The target was an N-acetyltransferase domain-containing protein, or possibly one domain of it: MNIRLAQSQDTEAICHLLEQMGYSQPLGLVQEQFQKLSEDPNAITLVAADDSHVYGVLSLYFIPQIALKGDFAKICYLCVDQNMRGKGVGHLLIQEAERLAKQRGCDRMELHSGIQRPLAHQFYLKEGYVEAPKYFRKALN

The starting binder was an antibody Fv with these heavy and light chains: VH: QVQLVETGGGLVQPGGSLRLSCEASEIKLSISILTWVRQAPGKGLEWVSLILKAGLLFLSDSLKGRFTVSRDNSKNTMNLEMNSLRAGDTAVYYCARLNDYNPNYFDVWGQGTTVTVSS VL: AIQLTQSPSSLSASVGDRVTITCQATHDLSYYKNWYQQKPGKAPKLLIYDATKLETGVPSRFSGSGFGTTFTFTISSLQPEDIATYFCHQLTISESIFGPGTKVEIK

A model of the two together, with the target as the first chain:
């Protein structure tokens, strides 16, 4: 199992992983969004995979800062196949994302959404993340 | 239609410096993955560097501290700054691109530019 | 770091012969297994990607197979224009490693 860049043929597996996390979307929509991310110079999508299967996906985005010298890296989504949880797949994905962020010169890793579960909080604490200040959301409907 | 053209090769003395450029046409470097690969006379291919999108720049461990790689999006070029050159750096330097569809192999290569390091 | 070896380092065969080259890796990067052809004085040219897939315009006499740490490249019927050095290749997110090459000659 290796961590690699996602490819267009991974979108069916990514769609399945997202569904396990409660994001049920048509494959066509996932394919369109993946294409958009592929054409974004600040977006990187990682997968944990072997020759046969994709076991996890991490969506990474680099955000410029006006007040600070470095960019910061945001984990937008992290999904691991339910049958592979607790086997270090999430750690490998995070480790690679942090390596890329360090190489870019980012001063920190952040995540803000998509992880609202006690087990996910325990996972990130174990990975060395600290709970940050409150964030606020507003629907724009 | 995609073309890569290397420039900046030449003869240089040991300890000297040289800057190579790879100019790309028909592709946007800001979202492309590019590499420098070198080949010493009569030898195999040796990876030098990789540029991913998102400002990610990688160098072969043996060349860190002497070489740097950069991208100039306004000129659509990738550059290789070579310092403290040694006879062992004598090679043809190629730039190449990963396939935009499947970023797992180099599908476009330049013709190469020759660097000769000799007294 | 990943290391690749190739076997044999050189070979000489007749026109029409079947030729096989083997690449051995220290780590299983099984997804990114490629083969390049290089003729003297020319840039490398991709022949096989993803272990088994032919690049557009590559003759069907070229093929690749294998998984894990070992993958192979085959010319089913050697032609005079196939005189070249052949390199295996593996790629990670941050590294690109080539094998030492196999020189193929006609008897």
């Amino acid at each position: 199992m290796n961590i690699r860049l996602a490819q267009s043929q991974d979108t069916e597996a990514i769609c399945h992983l997202l569904e396990q996390m409660g994001y049920s979307q048509p494959l066509g929509l996932v394919q369109e969004q993946f294409q958009k991310l592929s054409e974004d110079p600040n977006a990187i999508t990682l997968v944990a995979a072997d020759d046969s299967h994709v076991y996890g996906v991490l969506s990474l985005y680099f955000i410029p800062q006006i007040a600070l010298k470095g960019d910061f890296a945001k984990i937008c989504y992290l999904c691991v196949d339910q049958n592979m949880r607790g086997k270090g797949v999430g750690h490998l994905l995070i480790q690679e994302a942090e390596r890329l962020a360090k190489q870019r010169g980012c001063d920190r890793m952040e995540l803000h959404s998509g992880i609202q579960r006690p087990l996910a909080h325990q996972f990130y604490l174990k990975e060395g993340y600290v709970e940050a200040p409150k964030y606020f959301r507003k629907a724009l409907n | 239609q995609v073309q890569l053209v290397e420039t900046g090769g030449g003869l240089v003395q040991p300890g000297g410096s040289l800057r190579l450029s790879c100019e790309a046409s028909e592709i946007k470097l800001s979202i492309s993955i590019l590499t420098w690969v070198r080949q010493a006379p009569g030898k195999g291919l040796e990876w030098v560097s990789l540029i991913l999108k998102a400002g990610l720049l990688f160098l072969s461990d043996s060349l860190k501290g002497r070489f740097t790689v950069s991208r100039d999006n306004s000129k659509n070029t990738m550059n290789l700054e070579m310092n403290s050159l040694r006879a062992g750096d004598t090679a043809v330097y190629y730039c190449a691109r990963l396939n935009d569809y499947n970023p797992n192999y180099f599908d476009v290569w330049g013709q190469g530019t020759t660097v000769t390091v000799s007294s | 770091a990943i290391q690749l070896t190739q076997s044999p380092s050189s070979l000489s065969a007749s026109v029409g012969d079947r030729v096989t080259i083997t690449c051995q890796a220290t780590h299983d990067l099984s997804y990114y297994k490629n083969w390049y052809q290089q003729k003297p004085g020319k840039a490398p040219k991709l022949l096989i990607y993803d272990a088994t897939k032919l690049e557009t315009g590559v003759p069907s006499r070229f093929s690749g197979s294998g998984f894990g740490t070992t993958f192979t490249f085959t010319i089913s019927s050697l032609q005079p224009e196939d005189i070249a050095t052949y390199f295996c290749h593996q790629l990670t997110i941050s590294e690109s490693i080539f094998g030492p090459g196999t020189k193929v000659e006609i008897k």

The site combined the target's N-terminal stretch (Asn2 to Gln9), a helix end and loop around Pro41, a loop bearing Asp50 and Asp51, and a helix face from Glu96 to Arg104. Heavy Lys53 hydrogen-bonded to the backbone of target Leu37, Ser38, Asp40 and Ala43, while the light chain gathered around target Arg4. Numbering runs sequentially along each chain and follows no antibody scheme.

All structures and binding effects here are computed estimates that experiments would have to confirm. Each mutant was built from the best design so far, the incumbent, and compared with it.

## Mutant 1

Heavy Ser30Arg replaced a serine that grazed target Pro41, and heavy Leu57Lys replaced a leucine whose backbone hydrogen-bonded to target Gln103. Predicted binding was essentially unchanged, and neither replacement was kept.

The arginine rested against target Pro41, and the lysine preserved the backbone bond, which plausibly depended little on the side chain. Heavy Tyr101 gained a main-chain hydrogen bond with target Ser8, while some packing against target Ile3 and Ile44 was lost.

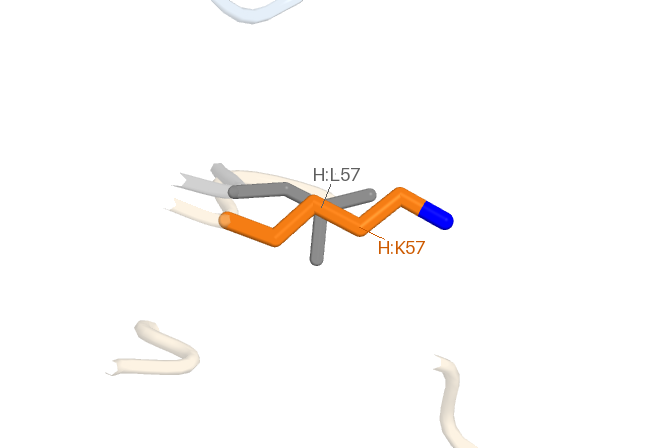
Heavy Leu57Lys, with the old side chain gray and the new one orange; target residues are blue in close-ups, but none is near enough here. Dashes in these pictures mark polar contacts in a single prediction; the text follows the consensus of the predictions, so the two can differ.

## Mutant 2

Heavy Ala54Ile was paired with light Ile93Asn. The alanine lay against target Ile44 and Phe62, its backbone bonded to target Pro41 and Arg104. The isoleucine touched target Ile3, Arg4 and Glu96.

Predicted affinity fell sharply, and the starting design stayed. No reliable complex emerged. A branched residue may have crowded the alanine's niche, or asparagine may have been too polar to stand in for isoleucine.

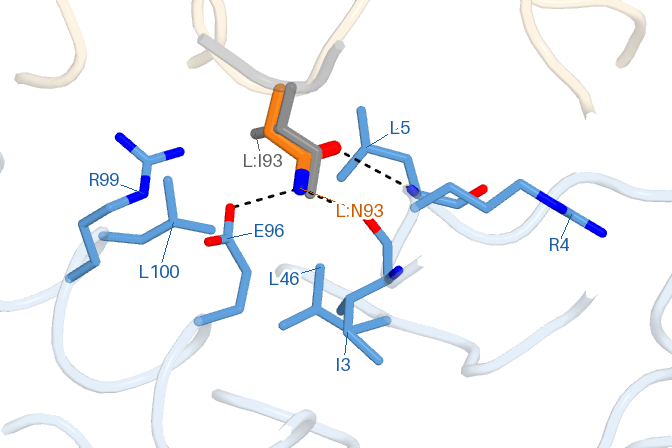
Light Ile93Asn among target Ile3, Arg4, Glu96 and Leu100.

## Mutant 3

Heavy Ala54Trp and light Ile93Lys altered the same contacts, near target Phe62 and Ile3 respectively. With them came heavy Gly55Gln, at a glycine that brushed target Arg104.

The calculation strongly disfavored this mutant and left its placement uncertain. Added bulk in CDR-H2 and a charge at a nonpolar contact were both plausible causes.

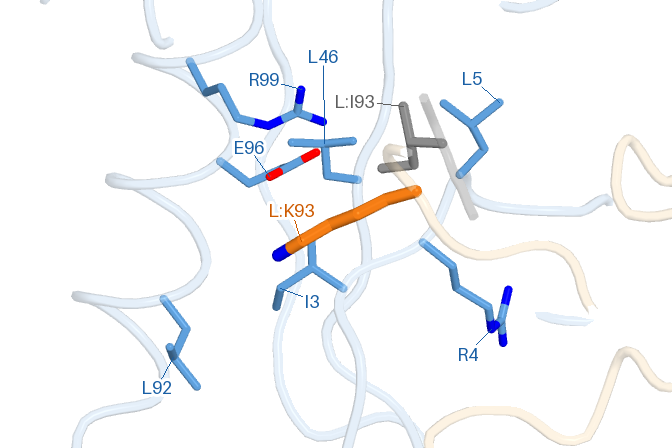
Light Ile93Lys, overlaid on the incumbent's pose, near target Ile3, Arg4 and Glu96.

## Mutant 4

This mutant combined heavy Pro103Ile, light Leu29Phe and light Ser30Phe. The proline and leucine made glancing contact with target Gln7 and Asn2 respectively, and the serine hydrogen-bonded to target Asp51.

Computed binding went down steeply, with no dependable structure to inspect. The aromatic rings may have suited this polar edge poorly, or removing proline may have loosened CDR-H3.

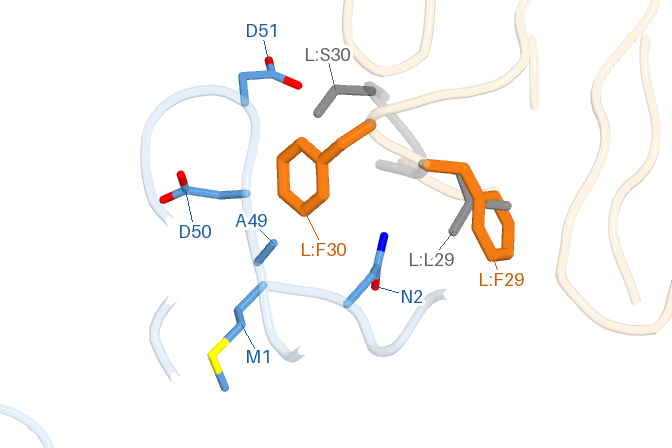
Light Ser30Phe and Leu29Phe beside target Asn2, Asp50 and Asp51.

## Mutant 5

Light Tyr32Phe removed the hydroxyl from a residue that leaned on target Arg4 and hydrogen-bonded to target Gln7. Light Ile93Arg changed the contact with target Ile3, Arg4 and Glu96.

The pair was predicted to be very harmful, and its binding geometry was unresolved. Arginine might seem a good partner for target Glu96, but it would also bring positive charge near target Arg4 and give up compact nonpolar packing.

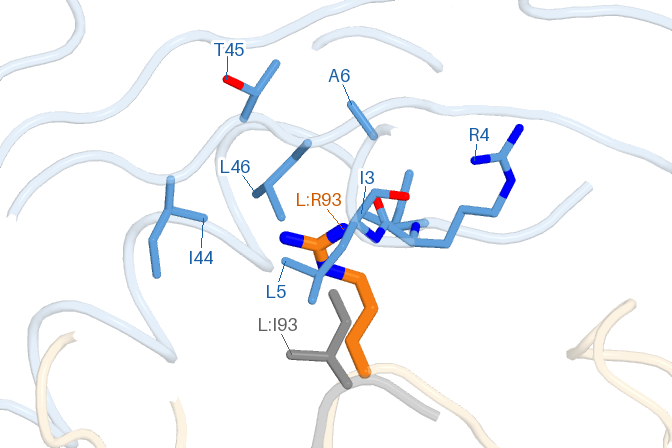
Light Ile93Arg, overlaid on the incumbent's pose, near target Ile3, Arg4 and Leu5.

## Mutant 6

Light Ile93Arg, beside target Ile3 and Arg4, now came with light Ser30Arg, at the serine bonded to target Asp51. Predicted binding was greatly reduced, and the antibody could not be placed with confidence.

Nearby acidic residues evidently did not suffice. The replacement shared with mutant 5 cast suspicion on light Ile93Arg, without isolating it.

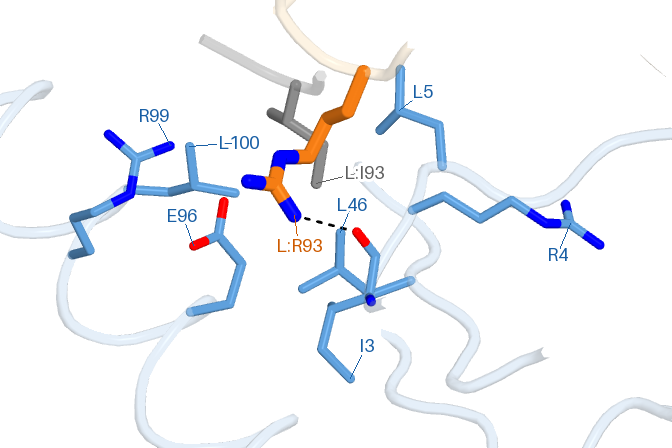
Light Ile93Arg among target Ile3, Arg4, Glu96 and Arg99.

## Mutant 7

Light Leu29Thr changed a marginal contact with target Asn2, and light Tyr32Lys removed the ring that reached target Arg4 and Gln7. Together they were predicted to be harmless, but the incumbent stayed.

The lysine only skimmed target Asp51. Meanwhile, the backbones of light Thr29 and Ser30 bonded to target Asn2, and light Tyr31 bonded to the backbone of target Ile3. These gains may have offset the lost tyrosine contacts.

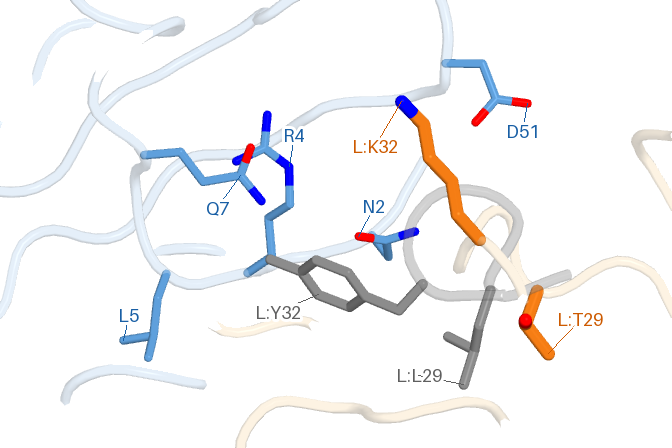
Light Tyr32Lys and Leu29Thr with target Asn2, Arg4, Gln7 and Asp51.

## Mutant 8

The replacements were heavy Phe58Leu, light Asp28Ser and light Ile93Tyr. The phenylalanine rested on target Gln103, the aspartate just reached target Asn2, and the isoleucine met target Ile3, Arg4 and Glu96.

Predicted affinity fell a long way, leaving no trustworthy pose. Asparagine, lysine, arginine and tyrosine at light 93 had all accompanied large losses. This suggested a need for a moderately sized aliphatic residue, although other replacements were always present.

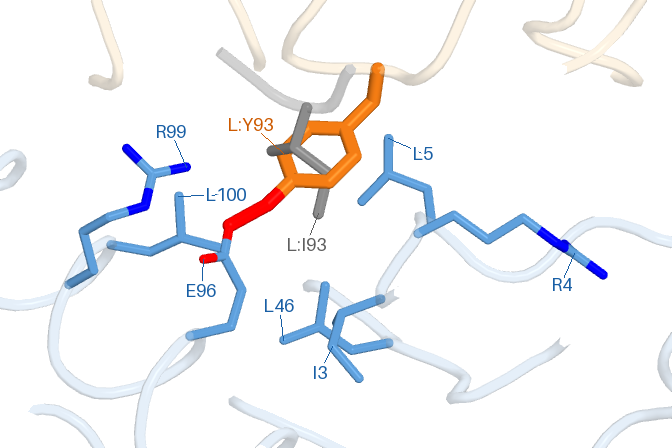
Light Ile93Tyr among target Ile3, Arg4, Glu96 and Leu100.

## Mutant 9

Heavy Asp100Pro changed a CDR-H3 residue with no persistent target contact. Computed binding went up, and this mutant became the incumbent.

The proline made no lasting contact either. Heavy Tyr101 gained a main-chain bond with target Ser8, but that had appeared without benefit in mutant 1, so contacts alone did not explain the result. Proline may have steadied the loop, or losing the negative charge may have helped.

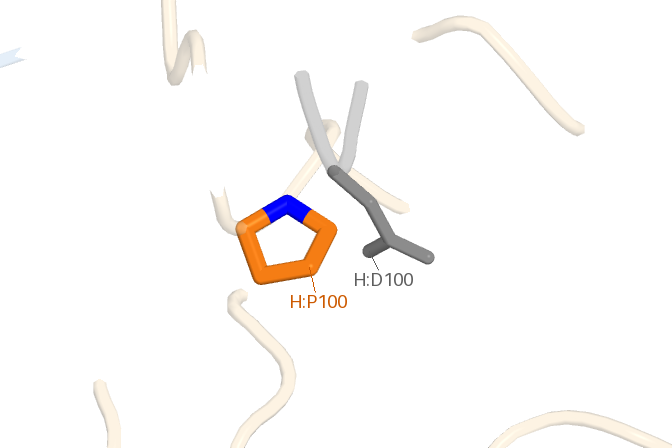
Heavy Asp100Pro, with no target residue near enough to draw.

## Mutant 10

Heavy Leu56Ile, heavy Asn102Gln and light Tyr32Pro came together. In the incumbent, the leucine lay against target Ile44, Leu100, Gln103 and Arg104, and the asparagine grazed target Gln7 and Gln9. The tyrosine both touched and hydrogen-bonded to target Arg4 and Gln7.

Predicted binding was improved, and all three were carried forward. Heavy Ile56 kept the helix contacts and exchanged target Ile44 for Phe62, heavy Gln102 settled against target Gln9, and light Pro32 still met target Arg4. Nearby, heavy Pro100 reached target Ser38, heavy Tyr101 reached target Gln35, and heavy Asn104 bonded to the backbone of target Leu5. A closer fit of CDR-H3 was a likely reason, but no single replacement could be credited.

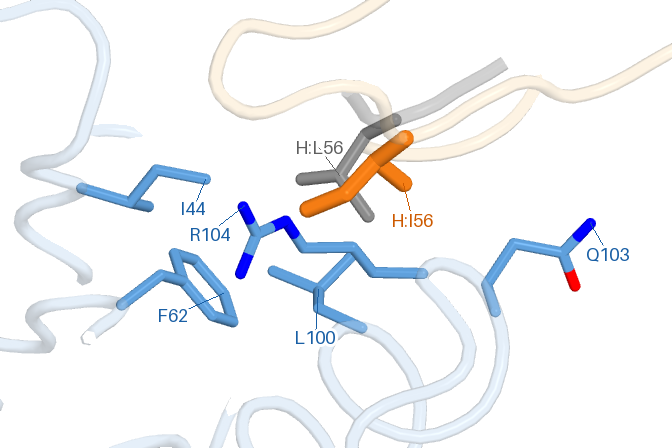
Heavy Leu56Ile with target Ile44, Phe62, Leu100, Gln103 and Arg104.

## Mutant 11

Heavy Phe58Met replaced a ring that now spanned target Arg99, Leu100 and Gln103. Light Ser30Met replaced a serine now resting on target Asp50. The calculation disfavored the pair, and it was dropped.

Light Met30 touched target Asp50 and Asp51, but heavy Met58 retained only target Gln103. Heavy Pro100 lost target Ser38, and light Ser94 lost its bond to target Arg99. A flexible methionine probably covered the helix less well than a broad ring, though the light-chain change could also have contributed.

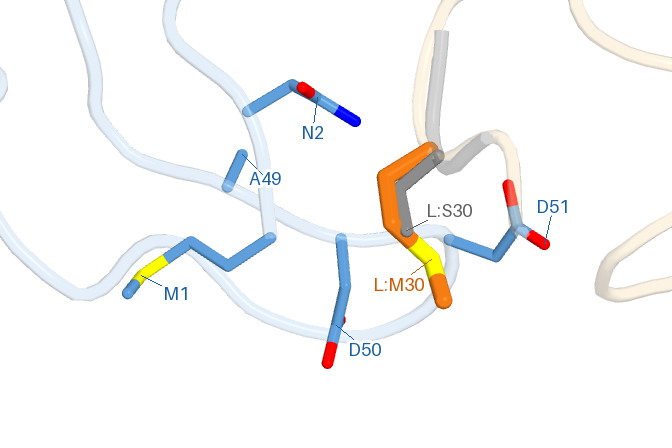
Light Ser30Met beside target Asn2, Asp50 and Asp51.

## Mutant 12

Heavy Ile56Thr and heavy Asn104Glu joined light Ser30Met, at the contact with target Asp50. The isoleucine had touched target Phe62, Leu100, Gln103 and Arg104, and the asparagine had bonded to target Gln7 and the backbone of target Leu5.

Computed binding went far down, and no credible pose remained. Threonine offers less nonpolar surface, and charged glutamate cannot donate a hydrogen bond as asparagine does. Either could have mattered.

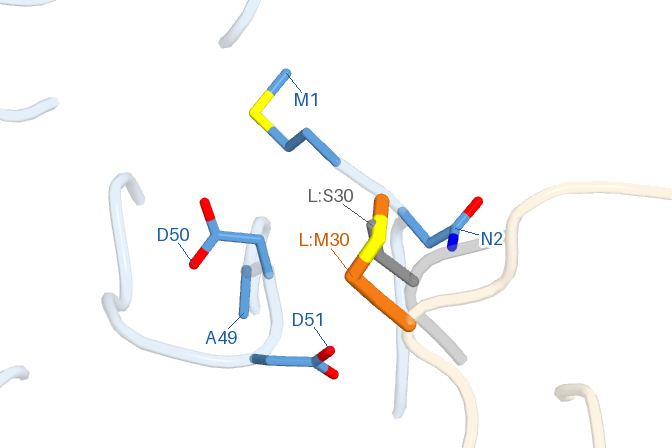
Light Ser30Met with target Met1, Asn2, Ala49, Asp50 and Asp51.

## Mutant 13

Heavy Ser30Arg was made alone, at the serine that scarcely reached target Pro41. Predicted affinity held about level, and the incumbent remained. As in mutant 1, arginine lay more fully against that proline, but the added contact seemed to be worth little.

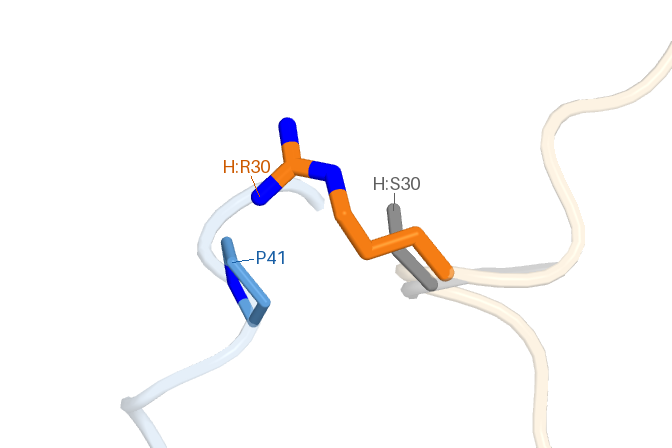
Heavy Ser30Arg beside target Pro41.

## Mutant 14

Heavy Ser30Arg, at the same slight contact with target Pro41, was combined with heavy Leu98Ser, at a CDR-H3 leucine with no stable target contact. The pair was predicted to be helpful and gave the new incumbent.

The arginine again met target Pro41, while heavy Ser98 stayed off the target. Heavy Ile33 gained contact with target Leu5. Heavy Tyr101 lost a hydrogen bond to target Ser8, though the one between their main chains remained. Comparison with mutant 13 pointed to heavy Leu98Ser, alone or in concert with the arginine. The smaller residue may have let neighboring loops settle differently.

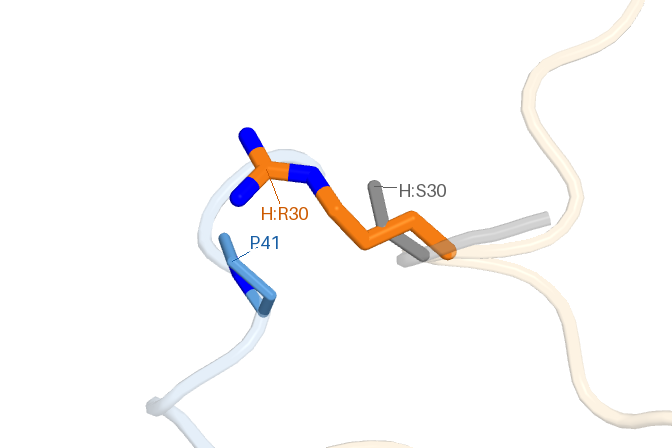
Heavy Ser30Arg with target Pro41 alongside.

## Mutant 15

Heavy Leu57Lys was made alone, at the residue whose backbone bonded to target Gln103. Computed binding was about the same, and leucine was retained. The bond survived, again suggesting that this position worked mainly through its backbone.

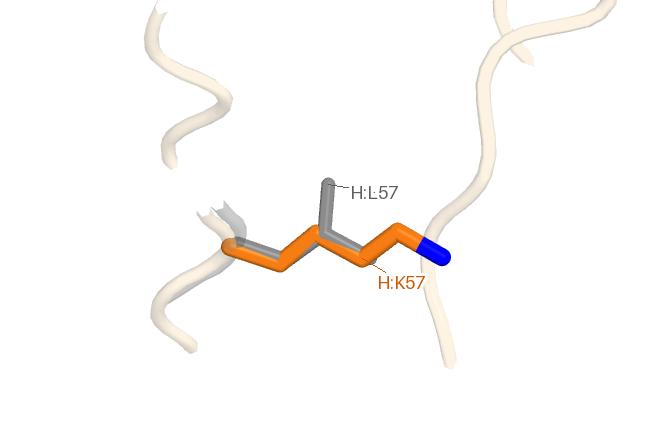
Heavy Leu57Lys, with no target residue within drawing range.

## Mutant 16

This mutant carried heavy Phe58Val, heavy Asn104Phe and light Ser94Tyr. The original ring covered target Leu100 and Gln103, the asparagine bonded to target Leu5 and Gln7, and the serine bonded to target Arg99.

Predicted binding was severely reduced, and the incumbent stood. Heavy Phe104 spread over target Arg4 to Gln7 but lacked the asparagine's hydrogen bonds. Light Tyr94 lay along the helix and bonded to target Glu96 instead. Heavy Val58 hardly reached target Gln103, and heavy Leu57 lost its bond there. Light Tyr31 gained contacts, but heavy Ile33 and Pro103 lost target Leu5 and Ala6 respectively. The new aromatic packing apparently could not make up for the fit it displaced.

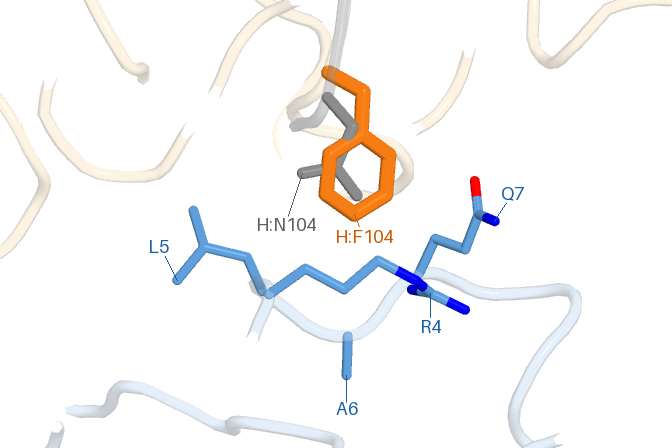
Heavy Asn104Phe along target Arg4, Leu5, Ala6 and Gln7.

## The best design

Mutant 14 was the overall best, with predicted binding far better than at the start. It carried heavy Ser30Arg, Leu56Ile, Leu98Ser, Asp100Pro and Asn102Gln, plus light Tyr32Pro, and its interface was modelled with confidence.

Its sequences were: VH: QVQLVETGGGLVQPGGSLRLSCEASEIKLRISILTWVRQAPGKGLEWVSLILKAGILFLSDSLKGRFTVSRDNSKNTMNLEMNSLRAGDTAVYYCARSNPYQPNYFDVWGQGTTVTVSS VL: AIQLTQSPSSLSASVGDRVTITCQATHDLSYPKNWYQQKPGKAPKLLIYDATKLETGVPSRFSGSGFGTTFTFTISSLQPEDIATYFCHQLTISESIFGPGTKVEIK

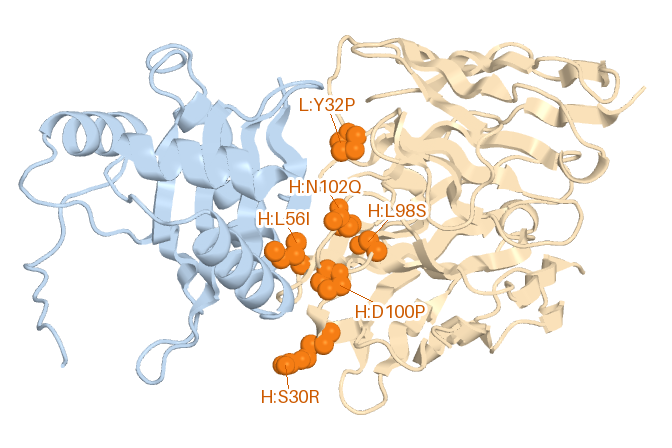
The final complex, with the target pale blue, the binder pale orange and side chains that differ from the start as orange spheres.

## What this target wants

The predictions favored nonpolar side chains along the target helix and its neighboring strands: isoleucine at light 93, isoleucine or leucine at heavy 56, and phenylalanine at heavy 58. Near target Pro41 they favored keeping the small heavy Ala54. Beside it, heavy Lys53 bonded to the target backbone in both the starting and final designs, though it was never varied.

Along target Leu5 to Gln9, the favored arrangement was polar, with hydrogen bonds from heavy Gln102, heavy Asn104 and the backbone of heavy Tyr101. Proline at heavy 100 and serine at heavy 98 seemed to help indirectly, perhaps through loop shape. Heavy 30, heavy 57 and light 32 tolerated quite different side chains.

The calculation disfavored mutants with polar, charged or aromatic residues at light 93, larger residues at heavy 54 or light 30, no ring at heavy 58, or no amide at heavy 104. Each of these warnings came from combined replacements and so remained an inference. Overall, the predictions favored preserving snug nonpolar contacts and hydrogen bonds to the target backbone over adding bulk.